# Nanobody design against ribosomal protein bS20

The target is bacterial small ribosomal subunit protein bS20: MTQVPEVIEIPNIRSAEKRMRQNEKRWRLNRTRKIALKSVIRQIRLHLASQDKESARSLLPELAQAADKAARHHTIHKNKASRIKSRWTKKVESL

The starting nanobody, numbered sequentially along the chain: DVQLQESGGGSVQAGGSLTLSCTASGLVLLILGTGWYRQAPGKERELIATIYLFGTIKYKDSVQGRFIITRDNTGDNTKSTVTLQMNRLKPEDTAVYYCNTRDADTDKETWGQGTRVTVSS

All structures and binding effects described here are computed, not measured.

## 1. p.Phe54Arg + p.Lys58Tyr

The CDR2 pair p.Phe54Arg + p.Lys58Tyr is predicted to impair binding severely relative to the parent sequence, the best design so far. Binder Phe54 lies against target Ala36, Glu62, Gln65 and Ala66, and binder Lys58 against target Ser58. The variant has no reliable pose. Flexible, charged arginine may suit the alanine surface poorly, though either swap could be responsible.

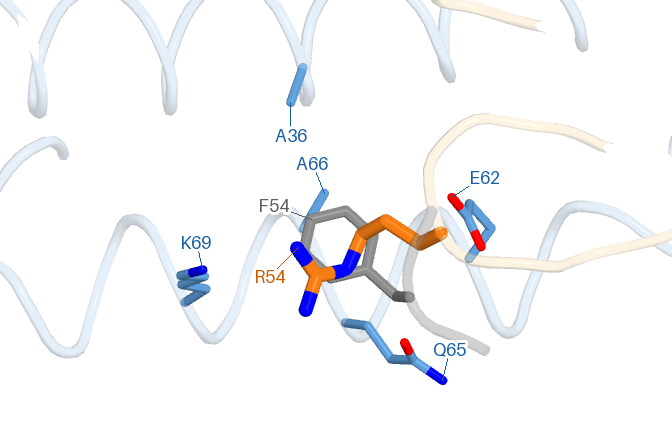
Binder p.Phe54Arg near target Ala36, Glu62, Gln65, Ala66 and Lys69, with the old side chain gray, the new one orange and target residues blue. Here and below, any dashes link polar atoms that lie close in one sampled model; the text counts only contacts that most of the models share.

## 2. p.Leu53Gln

With p.Leu53Gln in CDR2, the design scores level with the parent sequence, which stays. Both residues hydrogen-bond to target Glu62 through their backbone, which may explain the tolerance. Nearby, binder Phe54 reaches target Lys69, and Thr56 gains a bond to target Glu62 as Gly55 loses one.

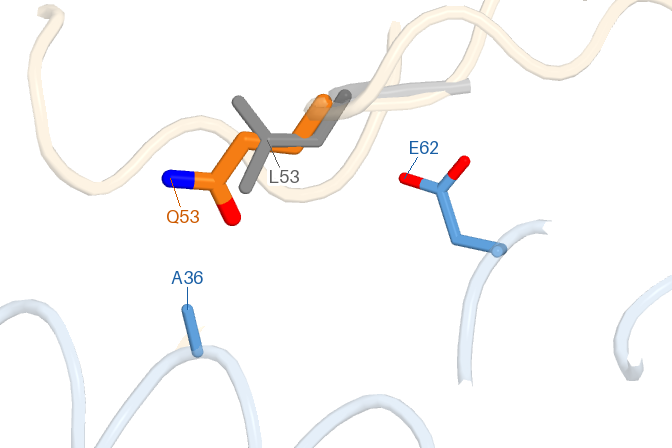
Binder p.Leu53Gln beside target Ala36 and Glu62.

## 3. p.Leu53Val + p.Phe54Ile

The CDR2 swaps p.Leu53Val + p.Phe54Ile come out far behind in the prediction. Both parent residues bond to target Glu62 through the backbone, but the variant cannot be placed with confidence. Adjacent beta-branched side chains might strain the loop, and isoleucine lacks the ring's broad face.

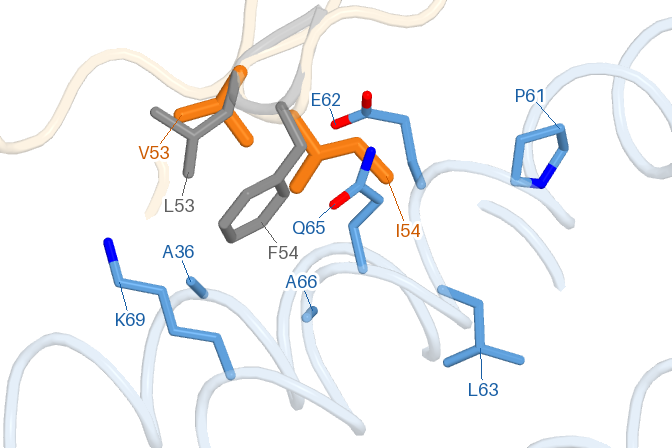
Binder p.Leu53Val + p.Phe54Ile, overlaid on the parent's pose, near target Ala36, Glu62, Gln65 and Ala66.

## 4. p.Phe54Tyr

The modelled interface improves with p.Phe54Tyr in CDR2, and this becomes the parent sequence. Tyrosine keeps the contacts with target Ala36, Glu62, Gln65 and Ala66 and adds Lys69. Binder Thr56 gains a bond to the target Glu62 backbone, while Gly55 loses its bond to that residue. The hydroxyl plausibly suits the polar rim of the patch while the ring still covers the alanines.

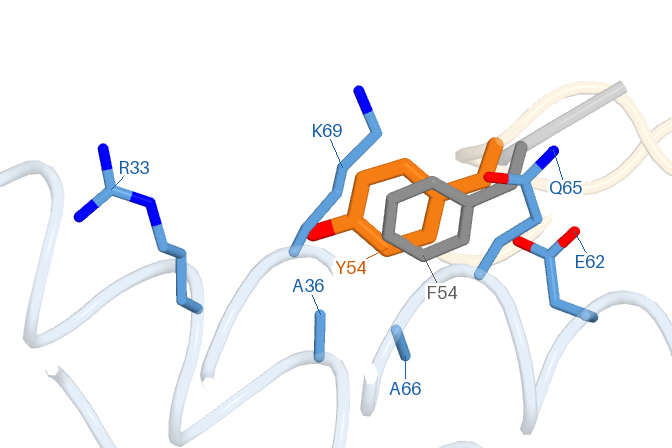
Binder p.Phe54Tyr among target Arg33, Ala36, Glu62, Gln65, Ala66 and Lys69.

## 5. p.Thr56Tyr

Also in CDR2, p.Thr56Tyr scores far below the parent sequence. Threonine hydrogen-bonds to both the side chain and backbone of target Glu62. Tyrosine gives up those bonds, instead bonding to the target Ser58 backbone and resting against Ser58, Pro61 and Glu62. The broader contact apparently cannot replace a small hydroxyl side chain's close polar fit.

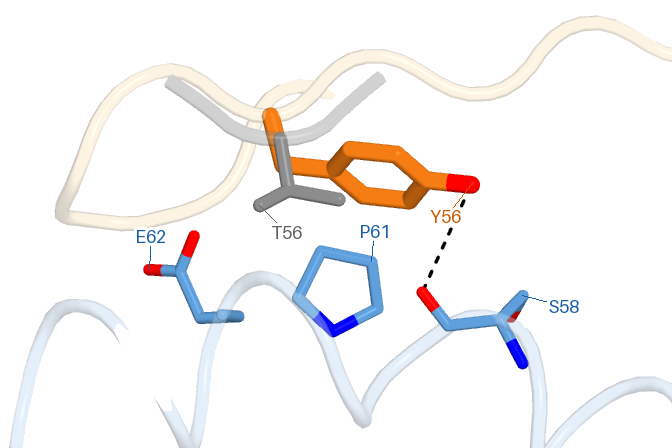
Binder p.Thr56Tyr with target Ser58, Pro61 and Glu62.

## 6. p.Tyr54Lys + p.Gly55Arg

The CDR2 combination p.Tyr54Lys + p.Gly55Arg is markedly inferior by the score. Binder Tyr54 covers the alanine patch and Gly55 only grazes target Glu62; the variant yields no dependable pose. Positive charge might seem to suit Glu62, but the swaps remove both a ring and a glycine that may help the loop turn.

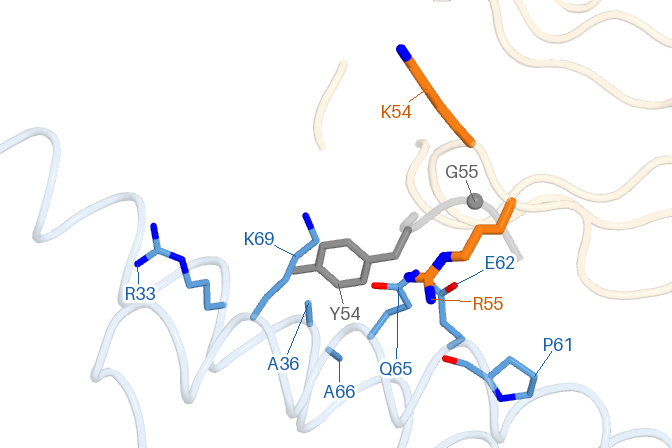
Binder p.Tyr54Lys + p.Gly55Arg, superimposed on the parent's pose, near target Ala36, Glu62, Gln65 and Lys69.

## 7. p.Leu32Glu

In CDR1, p.Leu32Glu leaves predicted binding about unchanged and is not kept. Leucine touches target Ser39 and Gln43, whereas glutamate hydrogen-bonds to Ser39 and forms a salt bridge with Arg42. Binder Asp107 loses its bond to target Gln43, so gains and losses may cancel.

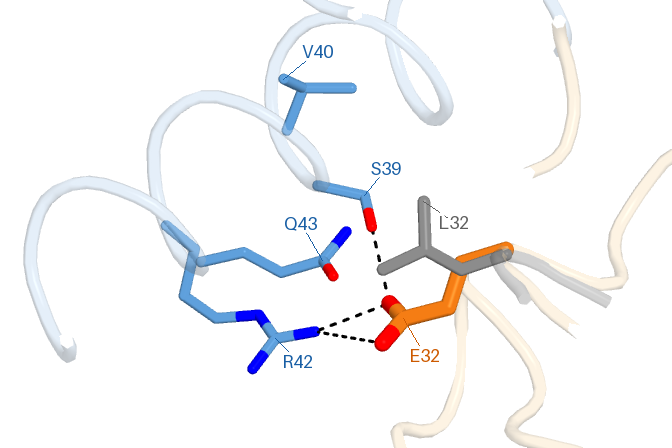
Binder p.Leu32Glu facing target Ser39, Val40, Arg42 and Gln43.

## 8. p.Thr56Phe + p.Asp105Phe

The modelled interface deteriorates sharply with p.Thr56Phe + p.Asp105Phe, in CDR2 and CDR3. In the parent, Thr56 bonds to target Glu62, and Asp105 pairs with target Arg31 while touching Ile35. Phenylalanine's side chain can make neither polar interaction, which may be why no trustworthy pose emerges.

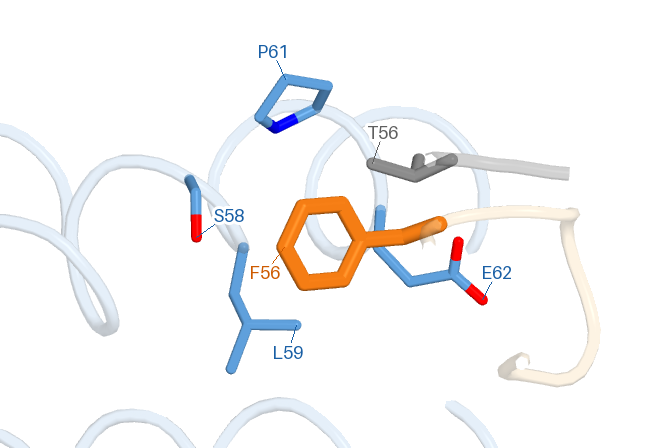
Binder p.Thr56Phe near target Ser58, Leu59, Pro61 and Glu62.

## 9. p.Leu29Glu + p.Leu32Phe

The CDR1 pair p.Leu29Glu + p.Leu32Phe is predicted to improve binding, and both swaps enter the parent sequence. Binder Leu29 has no steady contact, whereas Glu29 forms a salt bridge with target Arg28. Binder Phe32 retains target Ser39 and Gln43 and also reaches Val40. Charge pairing and added hydrophobic coverage are both plausible causes, and this trial cannot separate them.

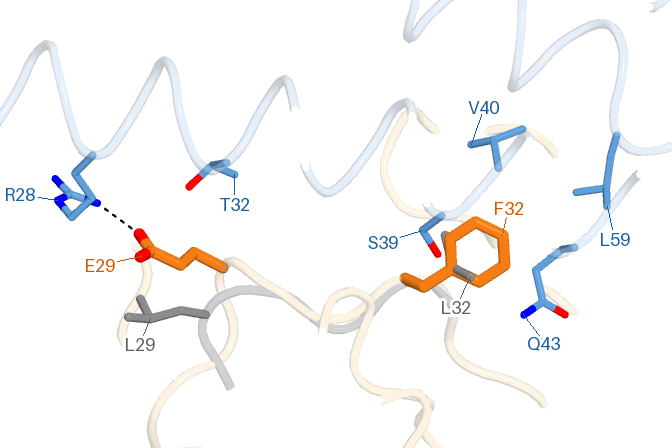
Binder p.Leu29Glu + p.Leu32Phe alongside target Arg28, Ser39, Val40 and Gln43.

## 10. p.Tyr52Pro + p.Leu53Lys

In CDR2, p.Tyr52Pro + p.Leu53Lys comes out far behind in the prediction. Binder Tyr52 rests on target Leu59 and Glu62, while Leu53 touches target Ala36 and bonds to Glu62 through its backbone. The variant's placement is uncertain. Proline could distort the loop, and lysine brings charge toward a nonpolar spot.

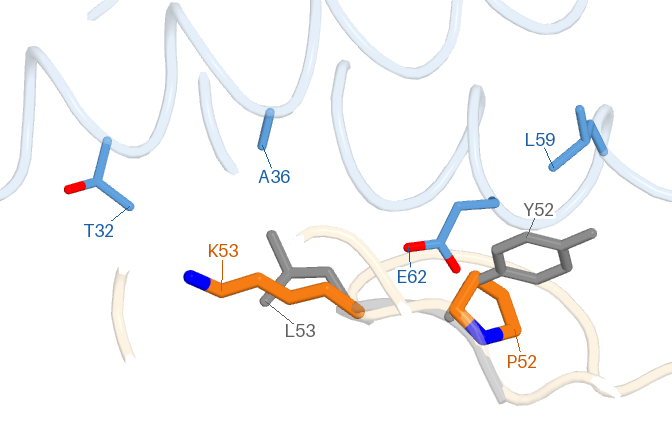
Binder p.Tyr52Pro + p.Leu53Lys, laid over the parent's pose, with target Thr32, Ala36, Leu59 and Glu62.

## 11. p.Phe32Tyr + p.Tyr54Ser

Combining CDR1 and CDR2 swaps, p.Phe32Tyr + p.Tyr54Ser is predicted to impair binding greatly. The parent's rings cover target Val40 and the Ala36/Ala66 patch, respectively, and the variant finds no convincing pose. Serine is probably too small for that patch, although the added hydroxyl at binder position 32 may also matter.

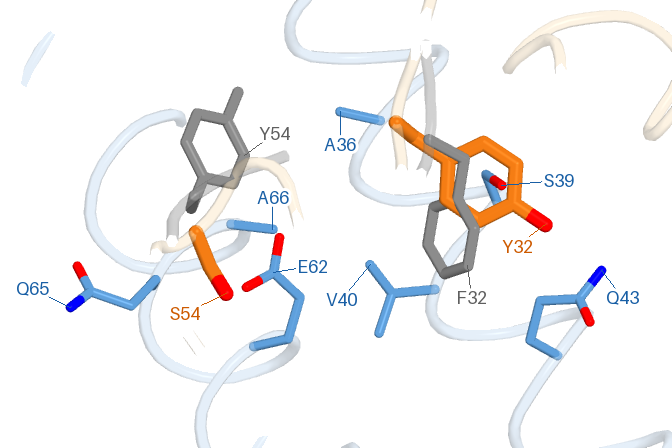
Binder p.Phe32Tyr + p.Tyr54Ser, overlaid on the parent's pose, near target Ala36, Val40, Gln43 and Ala66.

## 12. p.Glu29Arg + p.Tyr52Glu

With p.Glu29Arg + p.Tyr52Glu, in CDR1 and CDR2, the design scores below the parent sequence. Binder Arg29 still touches target Arg28, but without a salt bridge. Binder Glu52 keeps tyrosine's contacts with target Leu59 and Glu62. Both swaps thus bring like charges together, a likely cost. Binder Phe32 also loses its contacts, while Ile31 gains target Thr32 and Ile35, and Arg102 bonds to target Ser39.

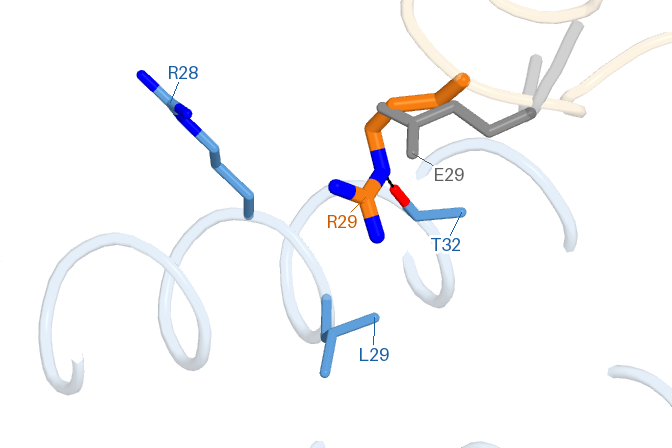
Binder p.Glu29Arg next to target Arg28, Leu29 and Thr32.

## 13. p.Tyr54Phe + p.Arg102Gly

The variant p.Tyr54Phe + p.Arg102Gly, altering CDR2 and CDR3, is far inferior by the score. Phenylalanine loses target Lys69, consistent with trial 4. Binder Arg102 only brushes target Gln43, and glycine makes no steady contact. The links from binder Glu29 to target Arg28 and binder Asp107 to target Gln43 also disappear. Glycine may loosen CDR3, but its share of the loss is unknown.

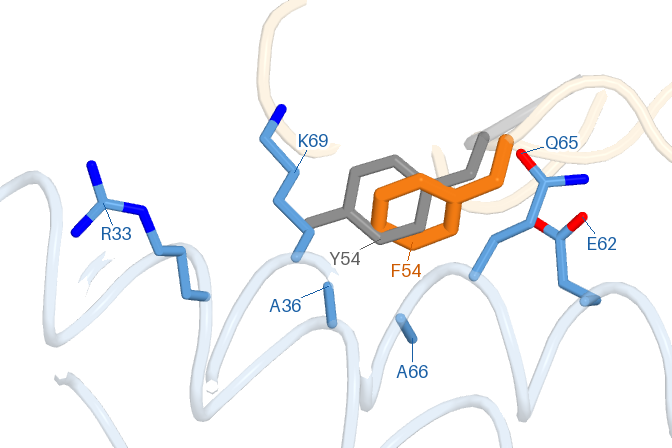
Binder p.Tyr54Phe among target Arg33, Ala36, Glu62, Gln65, Ala66 and Lys69.

## 14. p.Leu30Ala + p.Arg102His

Under p.Leu30Ala + p.Arg102His, in CDR1 and CDR3, the modelled interface deteriorates substantially. Binder Leu30 sits against target Thr32 and Ile35; alanine only skims Thr32, and His102 has no steady partner. Binder Ala104 gains target Ile35 but loses its bond to Arg42, and the binder's Glu29 bridge and Phe32 contact with target Gln43 go too. Shortening the leucine may remove a hydrophobic support for neighboring contacts.

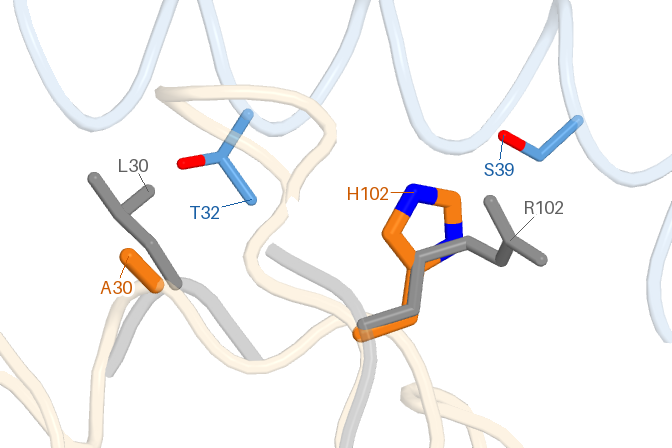
Binder p.Leu30Ala + p.Arg102His, with the old binder laid onto the new pose, near target Thr32 and Ser39.

## 15. p.Leu30Ser + p.Thr56Arg

The CDR1 and CDR2 swaps p.Leu30Ser + p.Thr56Arg score far below the parent sequence. Serine loses leucine's hold on target Thr32 and Ile35. Arginine touches only target Pro61, abandoning threonine's bonds to Glu62 without forming a salt bridge. Binder Leu53 and Phe32 also lose contacts. Complementary charge seems of little use without the geometry to pair it.

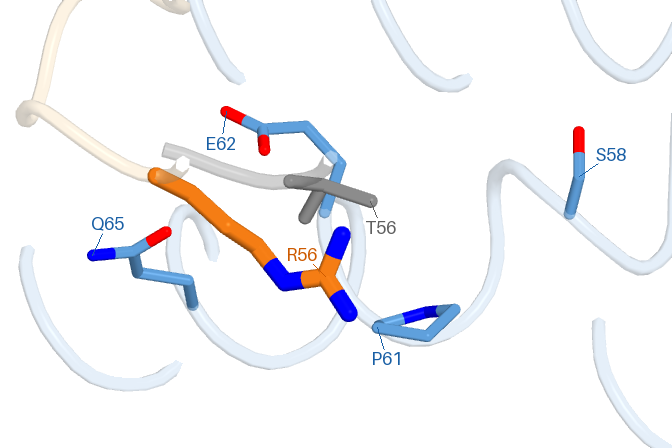
Binder p.Thr56Arg beside target Ser58, Pro61, Glu62 and Gln65.

## 16. p.Glu29Leu + p.Asp107Lys

A large impairment of binding is predicted for p.Glu29Leu + p.Asp107Lys, in CDR1 and CDR3. Binder Glu29 pairs with target Arg28, and Asp107 with target Arg42 and Gln43; neither replacement makes steady contact. Binder Ala104 loses its bond to target Arg42, and binder Arg102 now lies near that like charge. This basic stretch of the target appears to favor acidic partners.

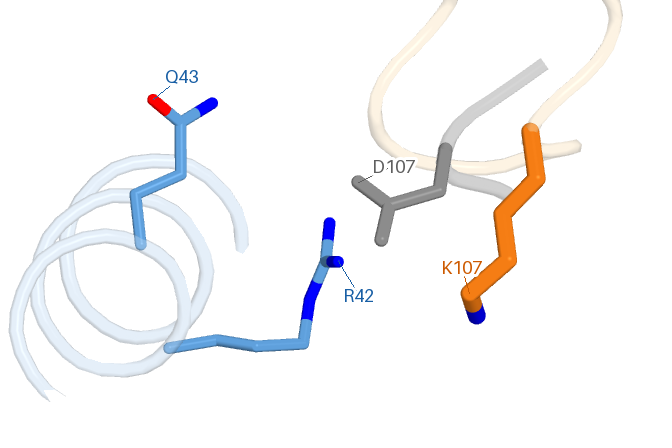
Binder p.Asp107Lys opposite target Arg42 and Gln43.

## 17. p.Tyr54Ile

Alone, the CDR2 swap p.Tyr54Ile comes out far behind in the prediction. Tyrosine spans the target patch from Ala36 to Lys69, whereas the isoleucine variant has no reliable pose. Hydrophobicity alone seems insufficient here, and the ring's flat shape and reach probably matter.

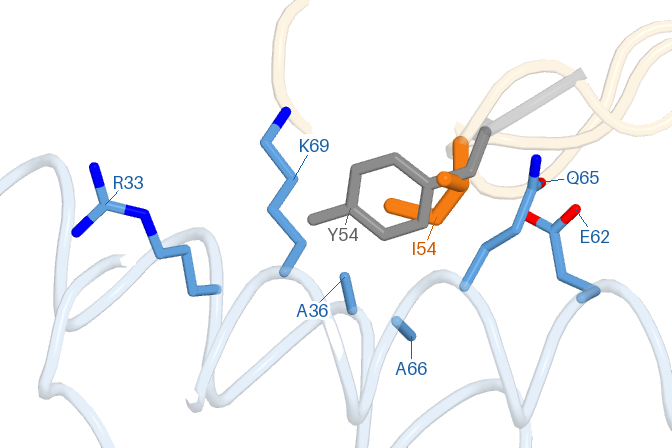
Binder p.Tyr54Ile near target Arg33, Ala36, Glu62, Gln65, Ala66 and Lys69.

## 18. p.Leu53Gln + p.Arg102Gln

The CDR2 and CDR3 pair p.Leu53Gln + p.Arg102Gln is superior by the score and becomes the parent sequence. Binder Gln53 keeps the backbone bond to target Glu62 but loses Ala36, and Gln102, like arginine, only grazes target Gln43. Binder Tyr54 and Ala104 gain backbone hydrogen bonds to target Gln65 and Ser39, respectively. Removing positive charge near target Arg42 may help. Although p.Leu53Gln was neutral in trial 2, the background differs, so neither swap can take sole credit.

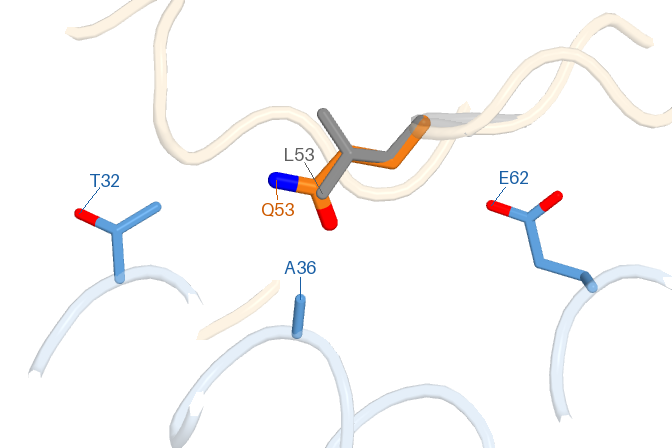
Binder p.Leu53Gln with target Thr32, Ala36 and Glu62.

## 19. p.Tyr54Asp + p.Asp105Leu

With p.Tyr54Asp + p.Asp105Leu, in CDR2 and CDR3, the modelled interface deteriorates severely, and the parent sequence stays. No credible pose remains. Aspartate replaces the ring with a short acid that may repel target Glu62, while leucine could suit target Ile35 but cannot keep the salt bridge to Arg31.

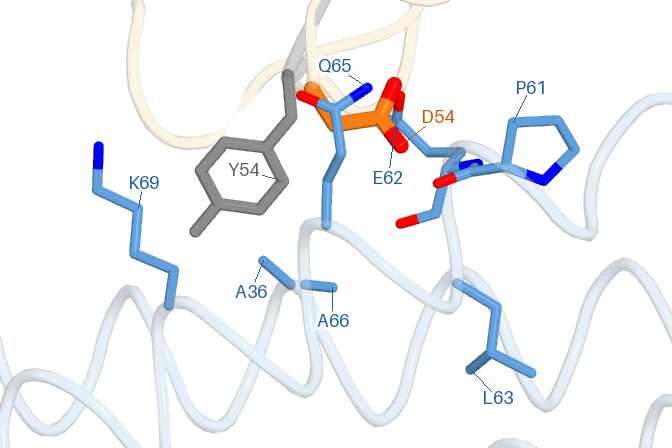
Binder p.Tyr54Asp, superimposed on the parent's pose, near target Ala36, Glu62, Gln65, Ala66 and Lys69.

## The resulting design and what bS20 favors

The best design comes from trial 18 and carries p.Leu29Glu + p.Leu32Phe + p.Leu53Gln + p.Tyr54 in place of Phe54 + p.Arg102Gln. It scores far above the starting nanobody, with a confidently predicted interface.

Its sequence is: DVQLQESGGGSVQAGGSLTLSCTASGLVELIFGTGWYRQAPGKERELIATIYQYGTIKYKDSVQGRFIITRDNTGDNTKSTVTLQMNRLKPEDTAVYYCNTQDADTDKETWGQGTRVTVSS

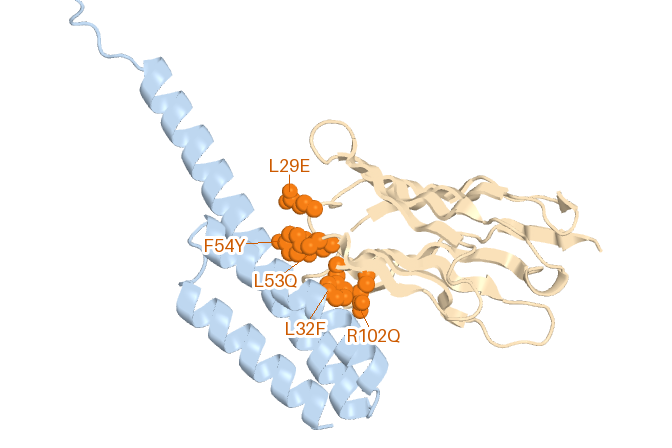
The whole final complex, with the target pale blue, the binder pale orange and side chains that differ from the start as orange spheres.

On this helical surface, the predictions favor an aromatic ring at binder position 54, preferably tyrosine, over target Ala36, Ala66 and their polar rim. They also favor small, hydroxyl-bearing Thr56, which joins the backbone of binder residues 53 and 54 in bonding to target Glu62. Single swaps support both preferences.

The remaining preferences rest mainly on paired swaps. The predictions favor hydrophobic cover from binder Leu30 on target Ile35, Phe32 on Val40 and Tyr52 on Leu59. In CDR3, they favor acidic Asp105 and Asp107 opposite target Arg31 and Arg42, with the Ala104 backbone bonding to target Ser39 and Arg42. Neutral glutamine suits binder positions 53 and 102. Binder Glu29 is less certain, since its bridge to target Arg28 is not among the final model's contacts.

The predictions argue against nonaromatic residues at binder position 54, bulky ones at 56, small ones at 30, and like charges facing the target's arginines or Glu62.